The binder, a nanobody, covers a stretch of helix and loop on a putative Fis-like DNA-binding protein from Pseudomonadota. Every structure and change in binding here is predicted, not measured.

Target: MTPTLDETATMIVDVPANVSSQSLRNSVRESLRQYFIRLEGQTPINLYEMVLAEVEQPMLEMVLQYTGQNQSKAAKILGISRGTLRKKMAQYDLFKRAND

Starting nanobody: QVQLVESGGGVVQTGDSLMLSCTVSGHTISNSIAGWFRQTPRKQREFVAAIVGASGSTIYGNSVKGRFTVSRDNAKNMVYLRMNSLKPEDTAVYFCAVPARPGFRYLFPEGYAYWGQGTQVTVSS

In silico complex, binder last:
């Protein structure tokens, strides 16, 4: 029996893959760091809108799922008006996704 | 289902112009992203141009900047690529693409979920 397999399994378990990337803040930072490196000097456009869309859309989806598609409760949890929530849902086409 | 169909490819000479079209069905492009990529054999798809967001802001790959123009017709749900001052180096299969969701990786192929079959552009010396 070789201890190498056990040592490799122990090393994998002992080095948590998530130590440096667990927080949402760190995930956004690292995603953009790698993105900027890949750009190699190209200048992206609409970065604010596009980064917000990547975070905002799943946040809305998960809160809506949590409330059973109750928009009034979701808006309260999100801390925005129901009107604002509906505007964002239209922006991200979340009315169609709820039906699918 | 989402479908994209490119057209307008062909054989032209150096210095010529050509316009590619992409018809998009099953996906609304007016608030979203549509991109053009090109590929030669044995190479990865290269970013050419994209039109982004409701404003229709445009961005271009460095090798085509100043020569190519991307545009869209929201009523027809079509995307266009006007290619001016064509060079032999522009010879490739050109693809249009759209993402499943808006995102910031639109300069890279992995930012796109749906692709057309491609249209060949060949620029002779």
């Amino acid at each position: 029996m070789t201890p190498t397999l056990d040592e490799t399994a122990t090393m994998i378990v002992d080095v948590p893959a998530n130590v440096s990337s667990q927080s949402l803040r760190n995930s956004v930072r690292e995603s953009l760091r790698q993105y900027f490196i890949r750009l190699e000097g190209q200048t992206p456009i609409n970065l604010y809108e596009m980064v917000l869309a990547e975070v905002e859309q799943p946040m809305l989806e998960m809160v809506l799922q949590y409330t059973g598609q109750n928009q009034s409760k979701a808006a309260k949890i999100l801390g925005i008006s129901r009107g604002t929530l509906r505007k964002k849902m239209a922006q991200y086409d979340l009315f169609k996704r709820a039906n699918d | 289902q989402v479908q994209l169909v490119e057209s307008g490819g062909g054989v032209v000479q150096t210095g010529d112009s050509l316009m590619l079209s992409c018809t998009v069905s099953g996906h609304t492009i007016s608030n979203s992203i549509a991109g053009w990529f090109r590929q030669t054999p044995r190479k990865q798809r290269e970013f050419v141009a994209a039109i982004v967001g409701a404003s229709g802001s445009t961005i271009y790959g460095n090798s085509v900047k100043g020569r190519f123009t991307v545009s869209r017709d929201n009523a027809k749900n079509m995307v266009y690529l006007r290619m001016n001052s064509l060079k032999p180096e522009d010879t490739a299969v050109y693809f249009c693409a759209v993402p499943a969701r808006p995102g910031f990786r639109y300069l890279f192929p992995e930012g796109y979920a749906y692709w057309g079959q491609g249209t060949q552009v060949t620029v002779s010396s």

The target offers nonpolar side chains at Tyr35, Leu39, Ile45 and Met50, alongside charged Arg38 and Glu54. The nanobody meets them mainly through its CDR2 and CDR3 loops. Each mutant alters the reference, the best nanobody so far, and numbering is sequential along each chain.

## Mutant 1

Q: Should we avoid lysine in place of Val52, valine in place of Thr58 and leucine in place of Phe104?

A: Together, yes: predicted binding drops, and no reliable pose emerges. In the reference, CDR2's Val52 touches target Asn46 and Met50, while CDR3's Phe104 lies among target Leu32, Tyr35, Met50, Val51 and Glu54. Either replacement could disturb that packing; Thr58 hardly participates.

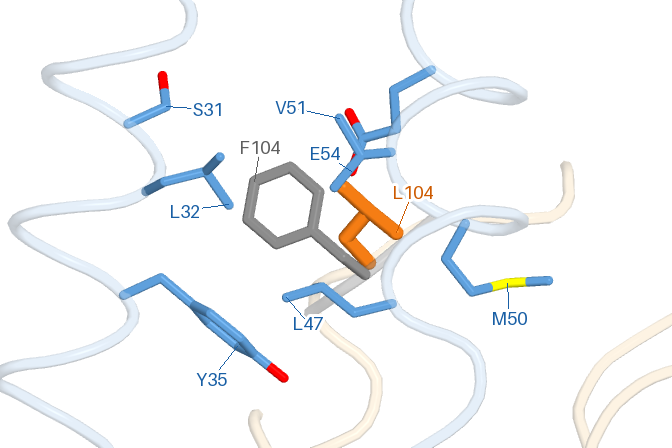
Leucine in place of Phe104, overlaid on the reference pose near target Tyr35 and Met50, with the old side chain gray, the new orange and target residues blue. Throughout, dashed lines are the polar contacts of just the one model drawn; some don't hold up in repeat predictions, and the text doesn't count them.

## Mutant 2

Q: Is the effect of tryptophan in place of Phe108 positive, negative or null?

A: Positive for predicted affinity, so this becomes the reference. The CDR3 ring keeps target Tyr35 and Arg38 and trades Leu39 for Gln34, its larger face plausibly covering the helix better. The pose shifts: binder Val52 lets go, while Ile59 reaches target Leu39 and Gln42.

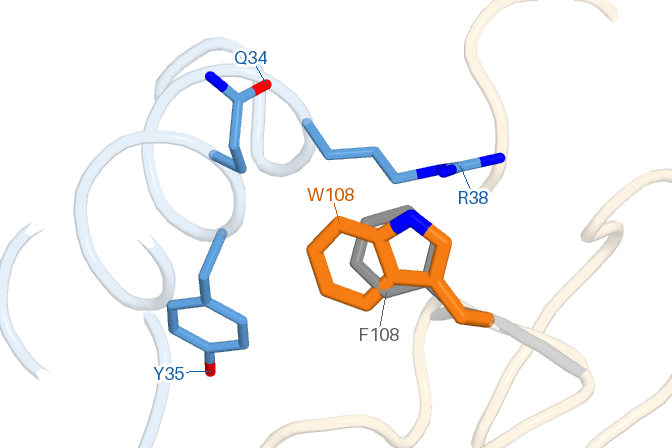
Tryptophan in place of Phe108, shown in the new pose beside target Gln34, Tyr35 and Arg38.

## Mutant 3

Q: Do lysine in place of Gly53 and asparagine in place of Ser55 weaken binding?

A: Yes, in the prediction. In CDR2, lysine rests against target Ile45 and Asn46, which glycine only grazed, while position 55 loses its faint touch on Ile45. Contacts also appear elsewhere, so they do not explain the decline.

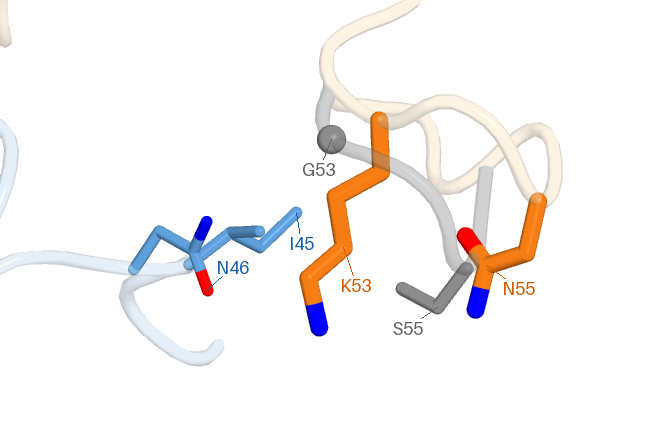
Lysine in place of Gly53 and asparagine in place of Ser55, near target Ile45 and Asn46.

## Mutant 4

Q: With methionine in place of Gly103, lysine in place of Arg105 and isoleucine in place of Leu107, is binding tighter or looser?

A: Much looser, as modelled, with no dependable pose. Of these CDR3 residues, only Leu107 was well engaged, against target Tyr35, Arg38 and Leu39. Isoleucine's branching or the loss of flexible glycine may distort the loop.

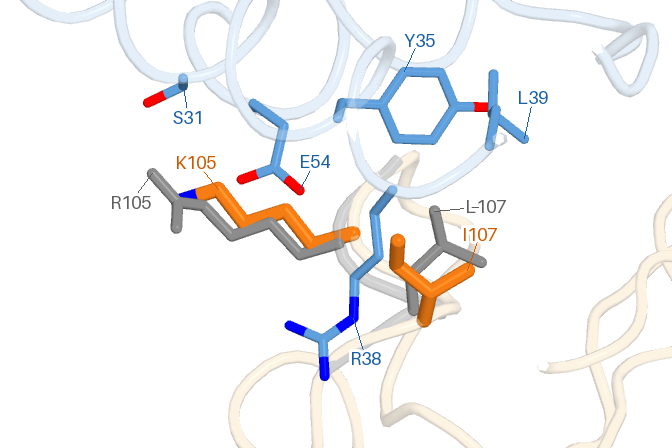
Isoleucine in place of Leu107 and lysine in place of Arg105, overlaid on the reference pose near target Tyr35, Arg38 and Glu54.

## Mutant 5

Q: Should methionine in place of Leu107 be avoided?

A: Yes, computed binding falls. The pose shifts, and methionine meets target Leu39 and Pro44, giving up leucine's contact with Tyr35 and backbone hydrogen bond to Arg38. Both residues are nonpolar, so shape probably matters here.

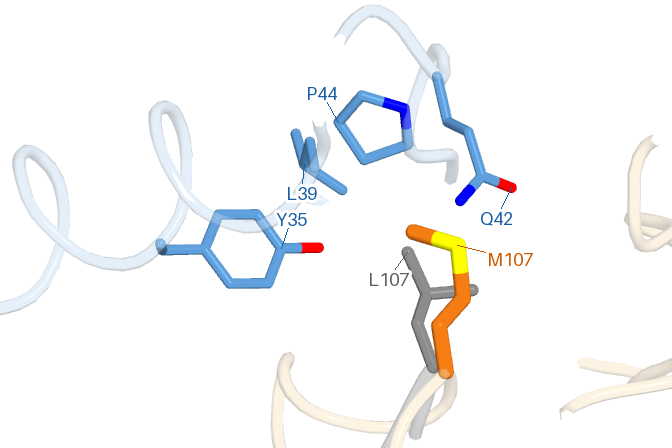
Methionine in place of Leu107, shown in the new pose with target Tyr35, Leu39, Gln42 and Pro44.

## Mutant 6

Q: How do asparagine in place of Ser57 and aspartate in place of Glu110 affect affinity?

A: Positively, by prediction, and both are carried forward. CDR2's Asn57 keeps serine's contact with target Ile45 and adds a hydrogen bond to the backbone of Thr43. Neither acid at CDR3 position 110 holds a steady contact in this pose. The new bond may help, but neither mutation is tested alone.

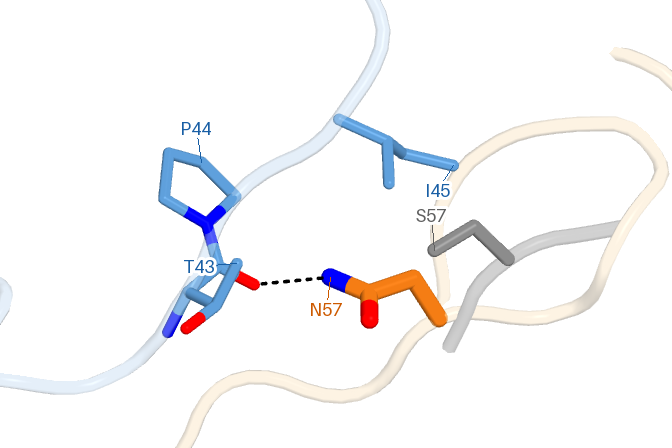
Asparagine in place of Ser57, beside target Thr43, Pro44 and Ile45.

## Mutant 7

Q: Do serine in place of Gly53 and proline in place of Phe104 weaken binding?

A: Yes, sharply in the model, leaving the pose uncertain. Phe104 spanned a broad patch including target Leu32, Tyr35 and Met50, which proline's small ring cannot match. Serine also adds bulk near target Ile45 and Asn46, so the cause stays open.

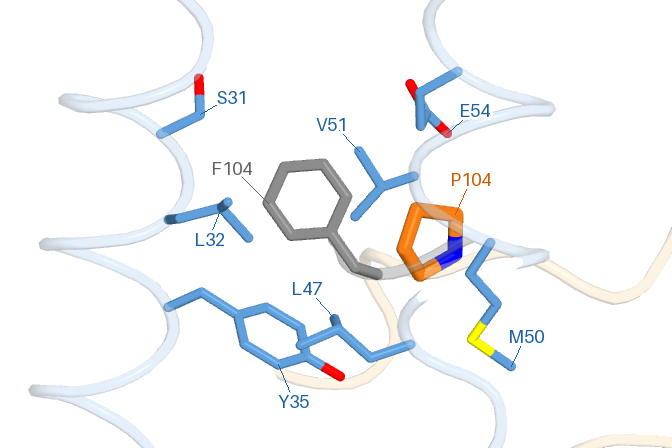
Proline in place of Phe104, with target Leu32, Tyr35, Met50 and Glu54.

## Mutant 8

Q: Do aspartate in place of Ile59, aspartate in place of Gly103 and glycine in place of Asp110 give a tighter or looser binder?

A: Far looser, the prediction says, and no clear pose forms. Ile59 lay against target Leu39 and Gln42, and Gly103 skimmed Met50 and Glu54. The new acids could therefore face a nonpolar surface and a like charge, respectively. Asp110 had no stable partner.

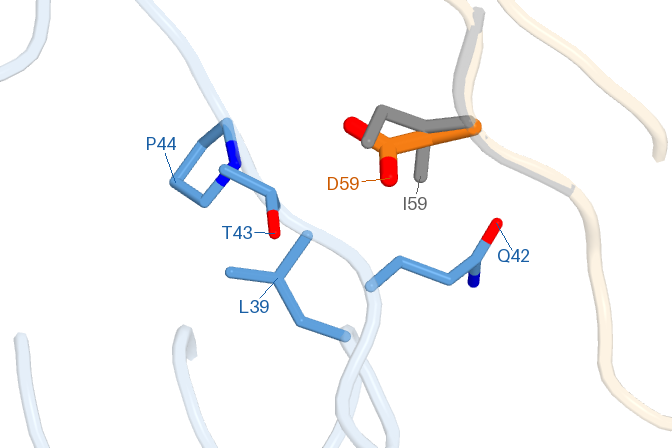
Aspartate in place of Ile59, overlaid on the reference pose near target Leu39 and Gln42.

## Mutant 9

Q: Should we avoid leucine in place of Gly103, proline in place of Phe104 and phenylalanine in place of Trp108?

A: As a set, yes: predicted binding plunges, without a trustworthy pose. Two rings bordering target Tyr35 shrink at once, undoing the earlier tryptophan gain. Leucine may also crowd the spot where glycine brushed target Met50 and Glu54.

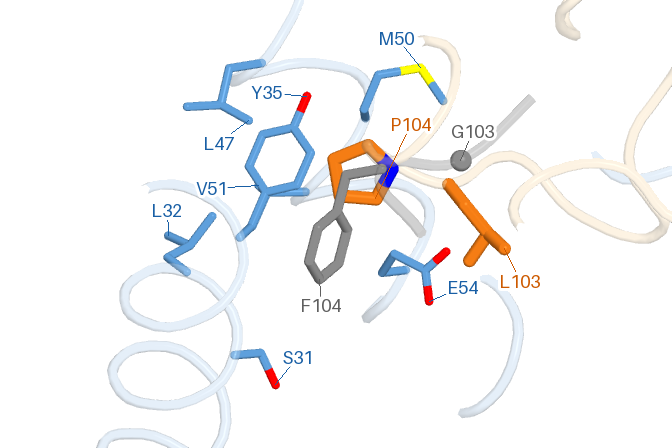
Proline in place of Phe104 and leucine in place of Gly103, with target Tyr35, Met50 and Glu54.

## Mutant 10

Q: What is the effect of isoleucine in place of Pro102, proline in place of Phe104 and tyrosine in place of Arg105?

A: Positive for modelled affinity, and all three join the reference. The pose shifts. Ile102 reaches target Ala53 and Tyr92, where proline only grazed Met50. Tyr105 meets target Tyr35, whereas arginine had no steady partner. Pro104 covers less than phenylalanine but keeps target Tyr35, Met50 and Glu54, and its backbone hydrogen-bonds to Tyr35.

In CDR2, Val52 regains target Asn46 and Met50, and Asn57 loses its bond to Thr43. Proline at 104 appeared in two failed mutants, so its value seems to depend on its companions.

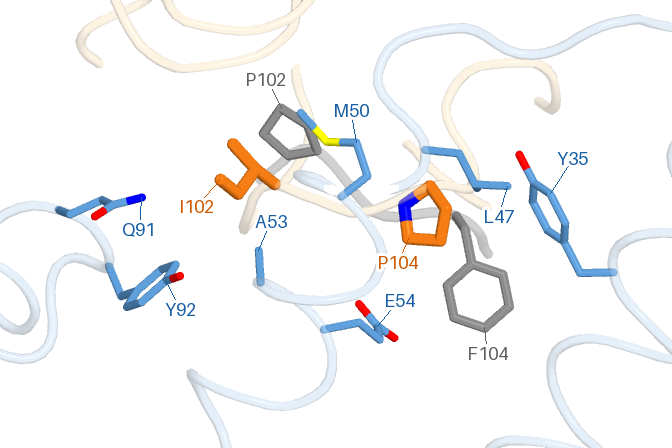
Proline in place of Phe104 and isoleucine in place of Pro102, with target Tyr35, Met50, Ala53 and Tyr92.

## Mutant 11

Q: Do arginine in place of Val52, phenylalanine in place of Trp108 and glutamate in place of Asp110 weaken binding?

A: Yes, greatly, as computed, and the pose is unresolved. All three sites are engaged in the reference: Val52 with target Ile45, Asn46 and Met50, Trp108 with Tyr35, Arg38 and Leu39, and Asp110 in a salt bridge with Arg38. Glutamate preserves the charge, making the bulky arginine and smaller ring likelier causes.

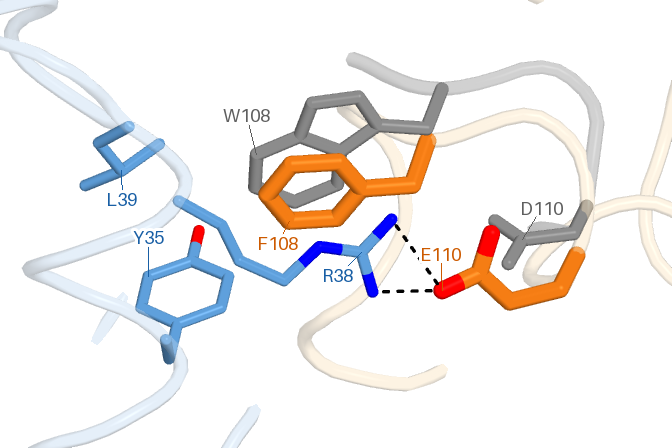
Phenylalanine in place of Trp108 and glutamate in place of Asp110, near target Tyr35, Arg38 and Leu39.

## Mutant 12

Q: With lysine in place of Tyr105 and methionine in place of Tyr106, is binding tighter or looser?

A: It is expected to be much looser, with no convincing pose. Tyr105 leaned on target Tyr35, while Tyr106 touched target Ile45 and hydrogen-bonded to its backbone. Both rings disappear, and methionine has no hydroxyl to offer.

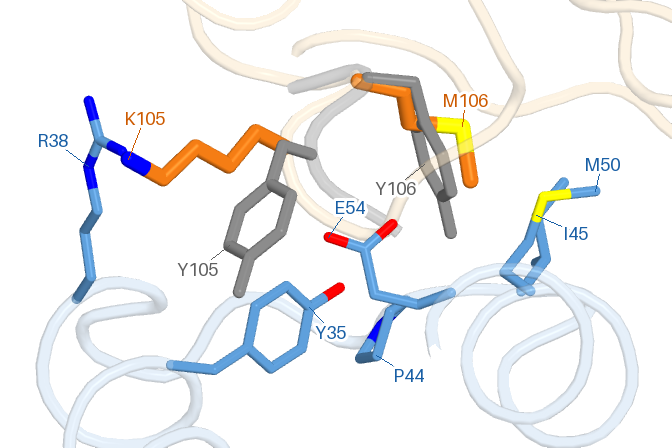
Methionine in place of Tyr106 and lysine in place of Tyr105, overlaid on the reference pose near target Tyr35 and Ile45.

## Mutant 13

Q: Should tyrosine in place of Val52 and valine in place of Gly53 be avoided?

A: Together, yes: predicted binding falls steeply. Tyrosine gains a hydrogen bond to target Glu49 but loses Ile45 and the backbone bond to Asn46. Val53 finds no lasting contact, and binder Ser55 also releases Asn46. Extra bulk may pry CDR2 from the target's loop.

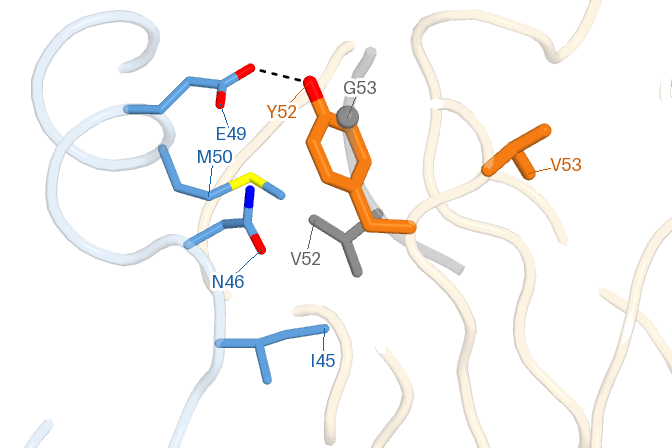
Tyrosine in place of Val52 and valine in place of Gly53, with target Ile45, Asn46, Glu49 and Met50.

## Mutant 14

Q: How do lysine in place of Ile33, arginine in place of Gly53 and arginine in place of Tyr106 affect affinity?

A: Very negatively, in the model, which settles on no pose. CDR1's Ile33 touched target Met50, Gly53 skirted it, and Tyr106 held target Ile45. Three long, charged side chains probably suit this largely nonpolar patch poorly.

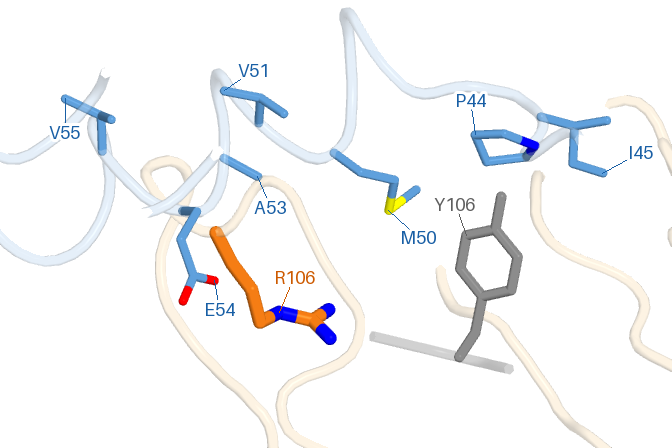
Arginine in place of Tyr106, overlaid on the reference pose near target Ile45 and Met50.

## Mutant 15

Q: Does glycine in place of Tyr105 weaken binding?

A: Yes, predicted affinity declines. Tyrosine rested against target Tyr35, which glycine scarcely reaches. This lone mutation suggests that the ring contributes, although added backbone flexibility could also cost something.

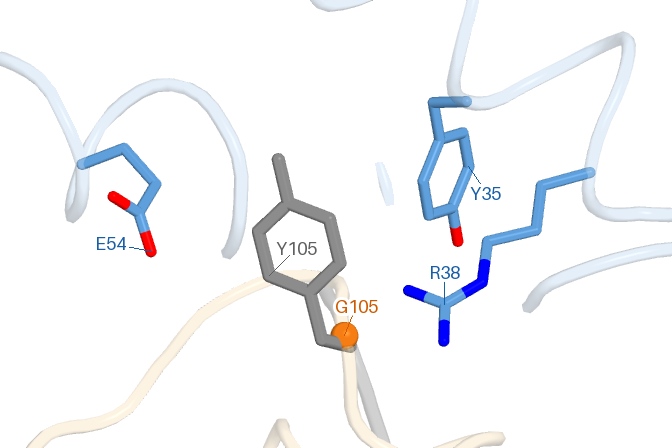
Glycine in place of Tyr105, with target Tyr35, Arg38 and Glu54.

## Mutant 16

Q: Does tryptophan in place of Ile59 give a tighter or looser binder?

A: A far looser one, by computation. Tryptophan keeps isoleucine's contact with target Ile45 and adds Gln42 and Thr43. The contacts do not explain the loss, though the large ring may fit awkwardly against this loop.

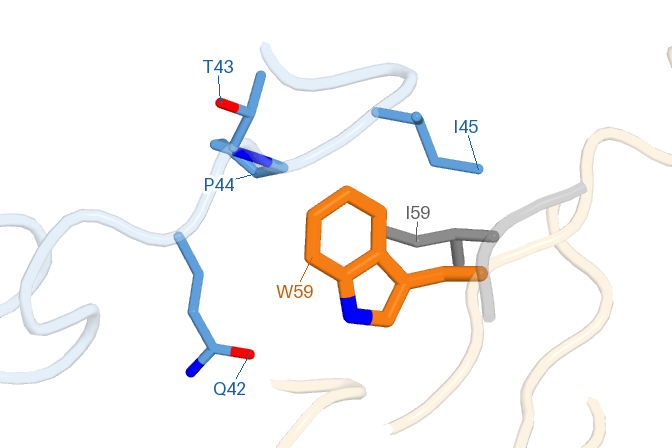
Tryptophan in place of Ile59, beside target Gln42, Thr43, Pro44 and Ile45.

## What the target asks for

The best design is mutant 10, carrying Asn57, Ile102, Pro104, Tyr105, Trp108 and Asp110. It is predicted to bind far better than the start, with moderate confidence in its interface.

Final nanobody: QVQLVESGGGVVQTGDSLMLSCTVSGHTISNSIAGWFRQTPRKQREFVAAIVGASGNTIYGNSVKGRFTVSRDNAKNMVYLRMNSLKPEDTAVYFCAVPARIGPYYLWPDGYAYWGQGTQVTVSS

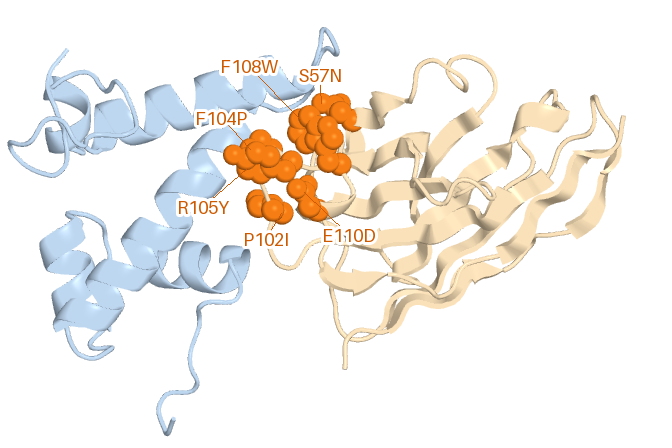
The final complex, with the target pale blue, the binder pale orange and side chains differing from the start as orange spheres.

The predictions favor aromatic cover for target Tyr35, from tryptophan at binder position 108 and tyrosine at 105. Single mutations support both, along with leucine over methionine at 107 and isoleucine over tryptophan at 59.

With less direct evidence, they favor compact nonpolar residues at binder positions 33, 52 and 104 around target Met50, and isoleucine at 102 against target Ala53 and Tyr92. Binder Tyr106 holds the backbone of target Ile45, Ser55 and Asn57 hydrogen-bond to target Asn46, and Asp110 pairs with target Arg38.

The predictions disfavor charge beside the nonpolar patch and bulk at binder positions 52, 53 and 103, though these were tried only in combinations. Extra contacts alone do not ensure better predicted binding.